Substitutions in a minibinder against a HIT domain-containing protein

The target was a HIT domain-containing protein from Eubacteriales, possibly a single domain of the full protein.

Target sequence: MEDIKGCYYCDQDKGFRSLLFKICDLKASSVFLCKDQTLAGRCTIMFRDHYSELFEIPKAERDEYMDDVCALAWTIKDLFGADKINYAIYGDEVTHVHYTLCPKYKGRLGWGGPFVLFPEEKDKITLTDEQYRERMELIRKAVMKKRGIGL

Starting binder, 69 residues: MTEDEQKLVAAFKLQAKVLAENPNKPDFDSFVAHTRAYNREKAKEFPPGFEKEFVPFVDRELAKVVAAR

The site on the target comprised a hydrophobic patch at L79, F80 and L138, loop residues including G81, Y105, R108 and I125, and the charged helix residues E134, R135 and K145. The binder met it with helices 1 and 2 and the loop between them. All structures and binding effects described here were computed, and confirming them would take experiments.

The K7F/V55L mutation was predicted to boost affinity for the target greatly over the starting design. In binder helix 1, K7 had held its positive charge close to target K146, whereas F7 rested against target D78, L79 and A142. Binder position 55, in helix 3, made no lasting contact before or after, and binder K25 lost touch with target I125. Trading repulsion for a favorable contact seemed the likely explanation, although the substitutions were not separated. This mutant became the running best.

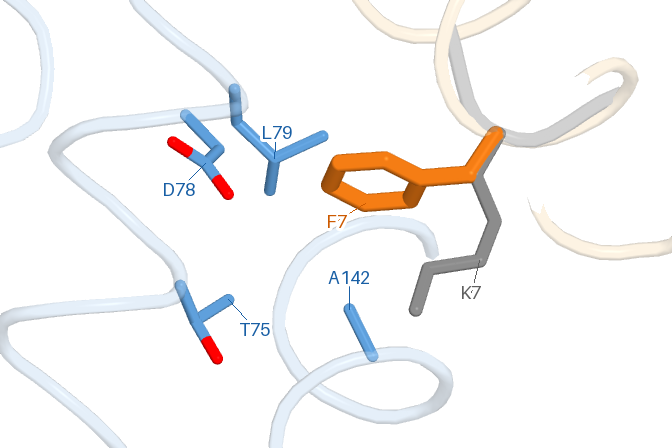
K7F beside target D78, L79 and A142, with the old side chain gray, the new one orange and target residues blue. Here and below, any dashes link polar atoms that lie close in one sampled model; a bond that most other predictions lack is treated as absent in the text.

The F7L/A11Y variant probably bound far less strongly than the running best, according to the prediction. Binder F7 and A11 had both touched target L79, but the mutant could not be placed reliably. Tyrosine may have been too bulky for the space alanine occupied. Neither substitution was kept.

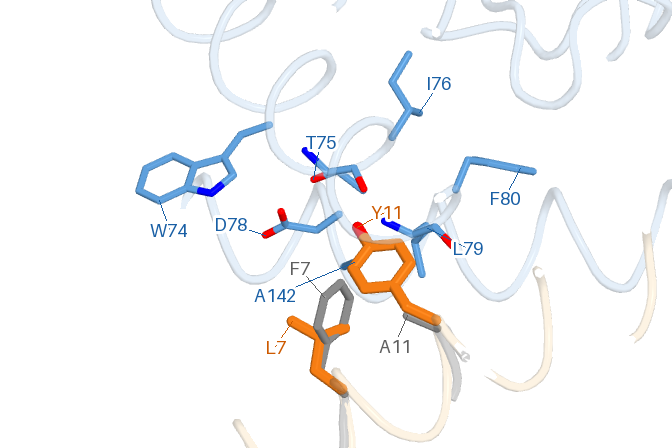
F7L/A11Y laid onto the earlier pose, near target D78, L79, F80 and A142.

All told, the Q15M/H34M variant was modelled to bind much more weakly and was set aside. Binder Q15 had hydrogen-bonded to the backbone of target D78 and L79, and binder H34, in helix 2, to that of target G81. No dependable complex emerged, possibly because methionine side chains cannot donate such bonds.

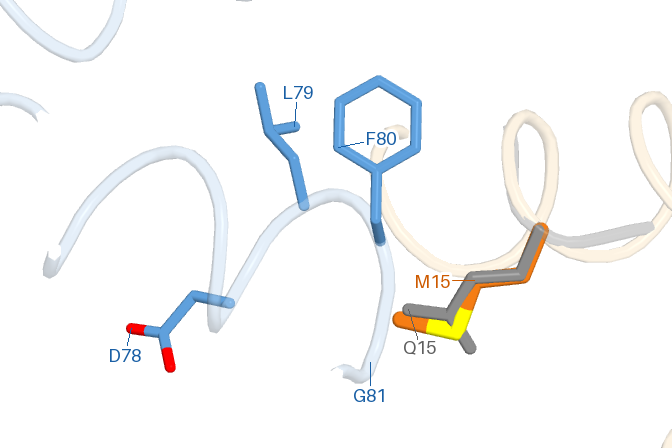
Q15M beside target D78, L79, F80 and G81.

The F31R/Y38H mutation, in helix 2, severely compromised predicted affinity. Binder F31 had lain against target Y105 and R108. The arginine still touched target Y105 and formed a salt bridge with target D83, but brought a positive charge near target R108. Binder H38 stayed against target G81 and added a hydrogen bond to the target D78 backbone. Repulsion and lost aromatic packing may have outweighed the new polar contacts, and the mutant was dropped.

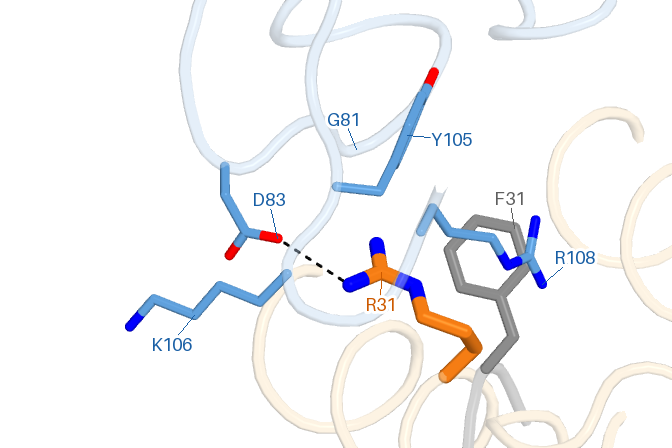
F31R among target D83, Y105 and R108.

The N22W/D27Y variant was expected to bind far less strongly and was not retained. Binder N22, at the end of helix 1, had only grazed target I125, while D27 in the binder loop had formed a salt bridge with target R108. The mutant's placement was uncertain. Losing that charge pair and adding two large rings were both plausible causes.

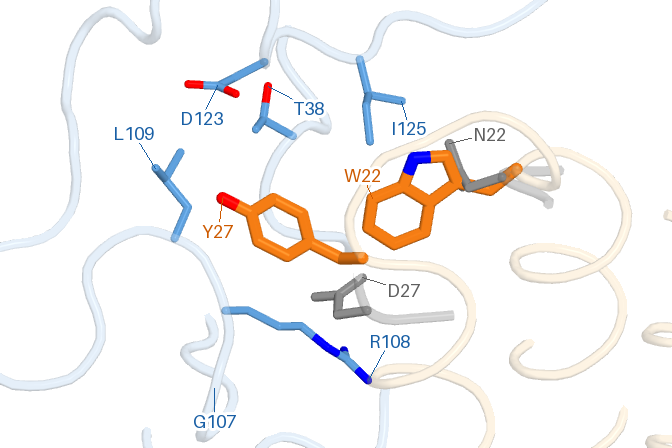
N22W/D27Y near target R108, L109 and I125.

Overall, the F7V variant bound more weakly in the model. Valine held none of the contacts that phenylalanine had made with target D78, L79 and A142, presumably because it was too short to reach. Binder F7 stayed.

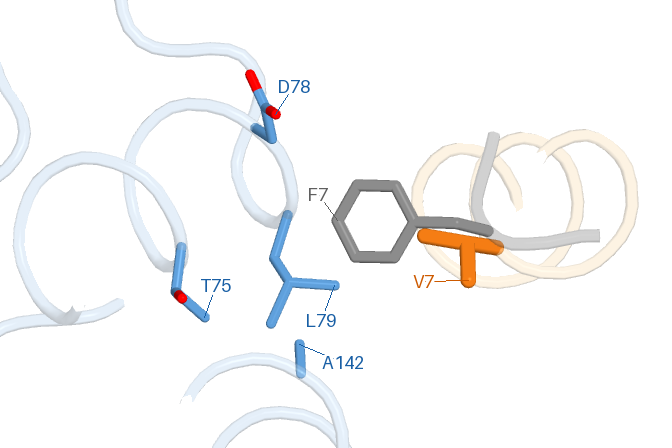
F7V facing target D78, L79 and A142.

The A11M/E21Q mutation was predicted to cut affinity sharply and was discarded. In helix 1, binder A11 had sat against target L79, and binder E21 had hydrogen-bonded to target Q131 and paired with target R135. No reliable bound structure was obtained. Methionine may have crowded the interface, and neutral glutamine could not have preserved the salt bridge.

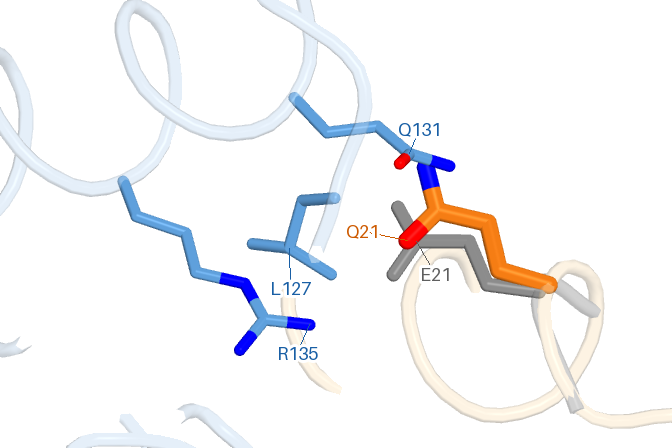
E21Q laid onto the earlier pose, near target L127, Q131 and R135.

The Q15Y/H34L variant probably bound far less strongly, as modelled, and was left behind. Its position on the target was unresolved. Leucine could not replace the histidine's hydrogen bond to target G81, and tyrosine was perhaps too large and rigid to meet the target backbone as glutamine had.

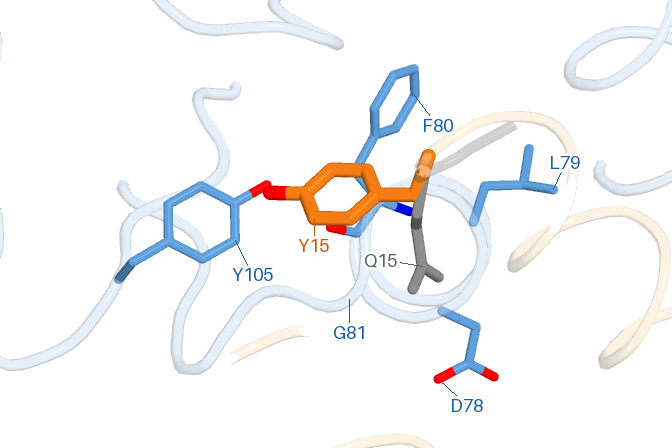
Q15Y superimposed on the earlier pose, beside target D78, L79 and F80.

All told, the A11K/E21T variant was computed to bind much more weakly. It put a long, charged side chain where alanine had faced hydrophobic target L79, and removed the acid paired with target R135. Either could have been responsible, but there was no trustworthy complex to inspect. The running best was unchanged.

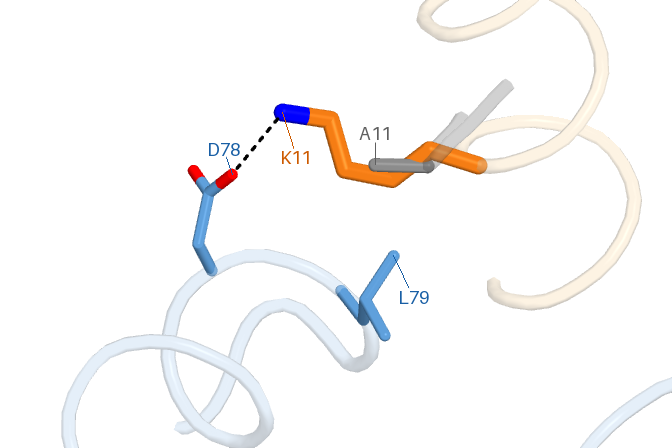
A11K next to target D78 and L79.

The E21N/K42M mutation greatly reduced predicted affinity and was not adopted. Binder K42, in helix 2, had only brushed target D78, so replacing binder E21 with a shorter, neutral residue opposite target R135 looked the likelier cause. This remained an inference, since the substitutions came together and the mutant had no well-defined placement.

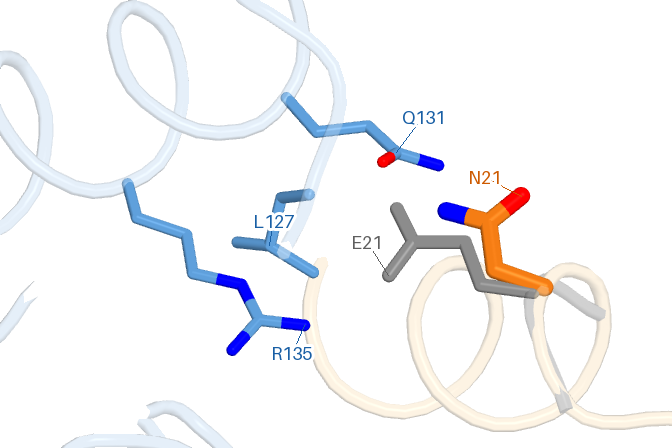
E21N laid onto the earlier pose, beside target L127, Q131 and R135.

The F7D variant was expected to bind about as strongly as the running best. Aspartate gave up the ring's contacts with target D78, L79 and A142 but formed a salt bridge with target K145. Apparently either packing or charge pairing could serve here, and valine had supplied neither. Binder F7 was retained.

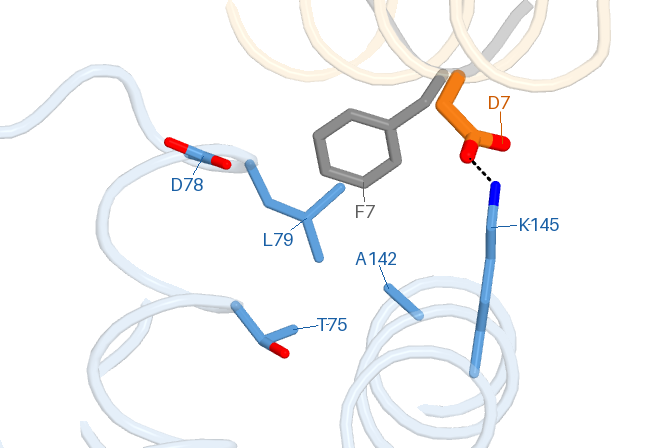
F7D near target L79, A142 and K145.

On balance, the N22Q/K52A variant was predicted to bind more strongly. Where asparagine had only skimmed target I125, binder Q22 settled against it and hydrogen-bonded to target R108. Binder D27 gained a hydrogen bond to the target L109 backbone, while binder E21 exchanged its bond to target Q131 for contact with target L127. Binder position 52, in helix 3, had no stable contact either way, so glutamine's extra reach was a plausible but unisolated cause. Both substitutions entered the running best.

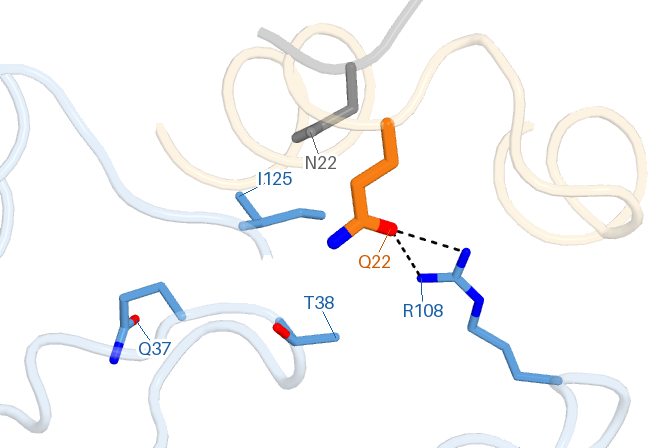
N22Q among target T38, R108 and I125.

The A11Q/P26T mutation heavily compromised computed affinity relative to that new running best. Binder Q11 still touched target L79 and added packing and a backbone hydrogen bond with target D78, which binder F7 no longer contacted. In the binder loop, T26 lost proline's faint contact with target L109. The contacts did not explain so large a loss, and the mutant was dropped.

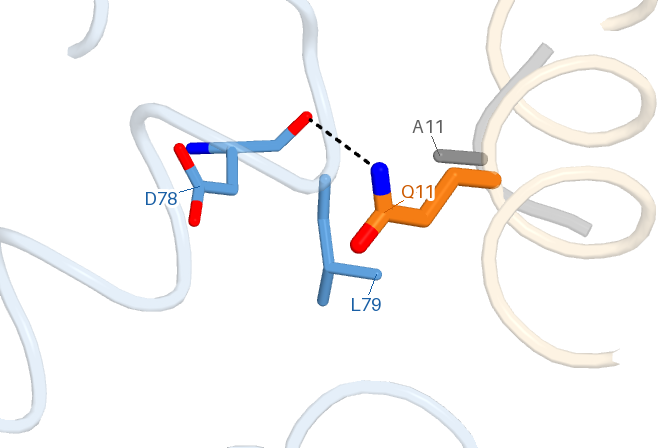
A11Q beside target D78 and L79.

The L14I/D27A variant probably bound less strongly, going by the model, and was not kept. In helix 1, binder L14 had spanned target L79, F80 and L138, but isoleucine, which branches nearer the backbone, reached only the last. Binder A27 made a backbone hydrogen bond with target R108 but lost the salt bridge and the bond to target L109. Both changes may have contributed.

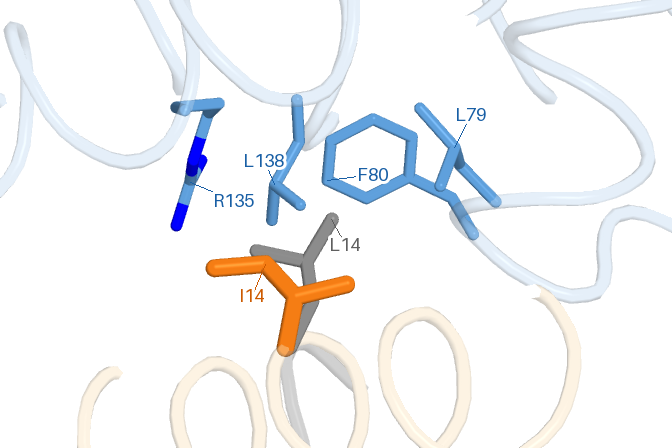
L14I facing target L79, F80, R135 and L138.

All told, the P23K variant was modelled to bind more strongly, and it became the running best. Neither residue at this loop position made lasting contact with the target. Nearby, however, binder Q22 gained a hydrogen bond to the target T38 backbone, and binder K25 bonded to the target D123 backbone and returned to target I125. Removing the rigid proline may have let the loop settle more closely.

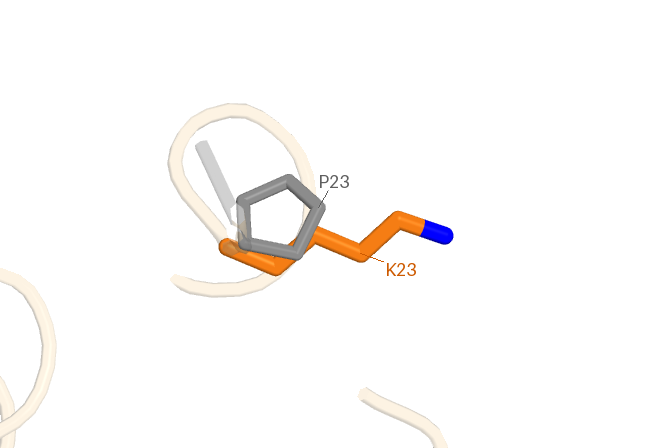
P23K, with no target residue close enough to be drawn.

The A11I/L14G mutation was predicted to lower affinity steeply and was discarded. No credible bound arrangement emerged. Glycine removed a side chain that had touched target L79, F80, R135 and L138, and may also have loosened helix 1, while isoleucine added bulk opposite target L79.

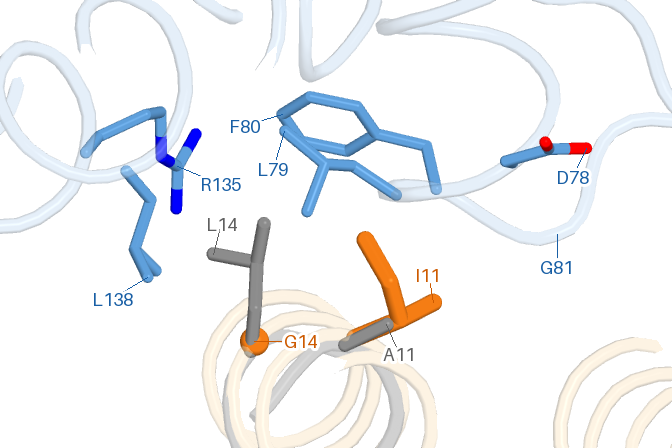
A11I/L14G laid onto the earlier pose, near target L79, F80, R135 and L138.

The K17Q/Y38M variant was expected to bind less strongly. In helix 1, binder K17 had formed a salt bridge with target E134, whereas glutamine merely grazed target Q131. Binder M38 lay against target G81, as tyrosine had. The lost charge pair was the more visible explanation, though a cost from removing the ring could not be excluded. Neither substitution was carried forward.

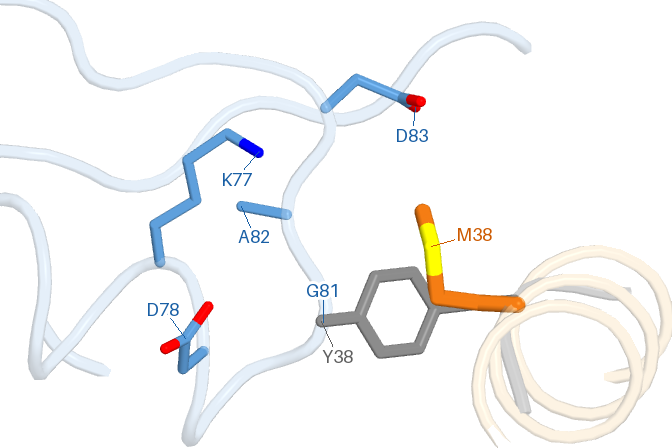
Y38M near target D78, G81 and A82.

The best design overall carried K7F/N22Q/P23K/K52A/V55L. It was predicted to bind far more strongly than the starting design, with a confidently modelled interface.

Final binder sequence: MTEDEQFLVAAFKLQAKVLAEQKNKPDFDSFVAHTRAYNREKAKEFPPGFEAEFLPFVDRELAKVVAAR

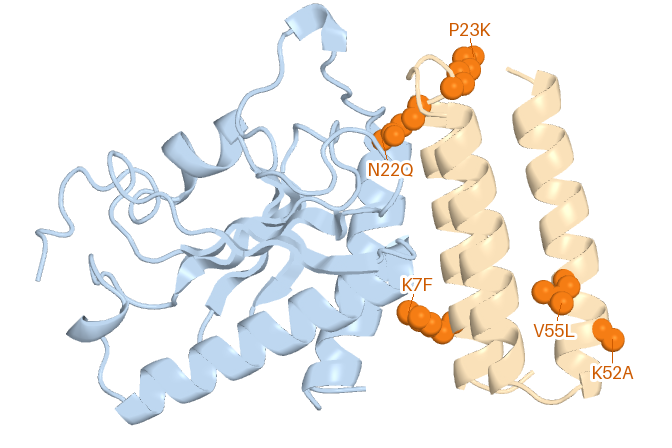
The whole final complex, with the target pale blue, the binder pale orange and side chains that differ from the start as orange spheres.

Taken together, the predictions favored a binder whose helix 1 covered the target's hydrophobic patch with a small A11, a leucine at 14 and a nonpolar V18. Binder position 7 did about equally well with phenylalanine for packing or aspartate for pairing with target K145. Binder Q15 and H34 supplied hydrogen bonds to the target backbone, while the aromatic binder residues F31 and Y38 covered target Y105, R108 and G81. Around this core, binder E3, K17, E21 and D27 complemented target K145, E134, R135 and R108, respectively. Near the binder loop, the favored design had a longer polar side chain, glutamine, at 22 and lysine in place of proline at 23.

The predictions disfavored valine at binder position 7, larger residues at 11, departures from leucine at 14, hydrophobic replacements at 15 and 34, loss of the charges at 17, 21 and 27, and positive charges beside target K146 or R108. Apart from the valine, these cautions came from paired substitutions, so each position's share remained uncertain.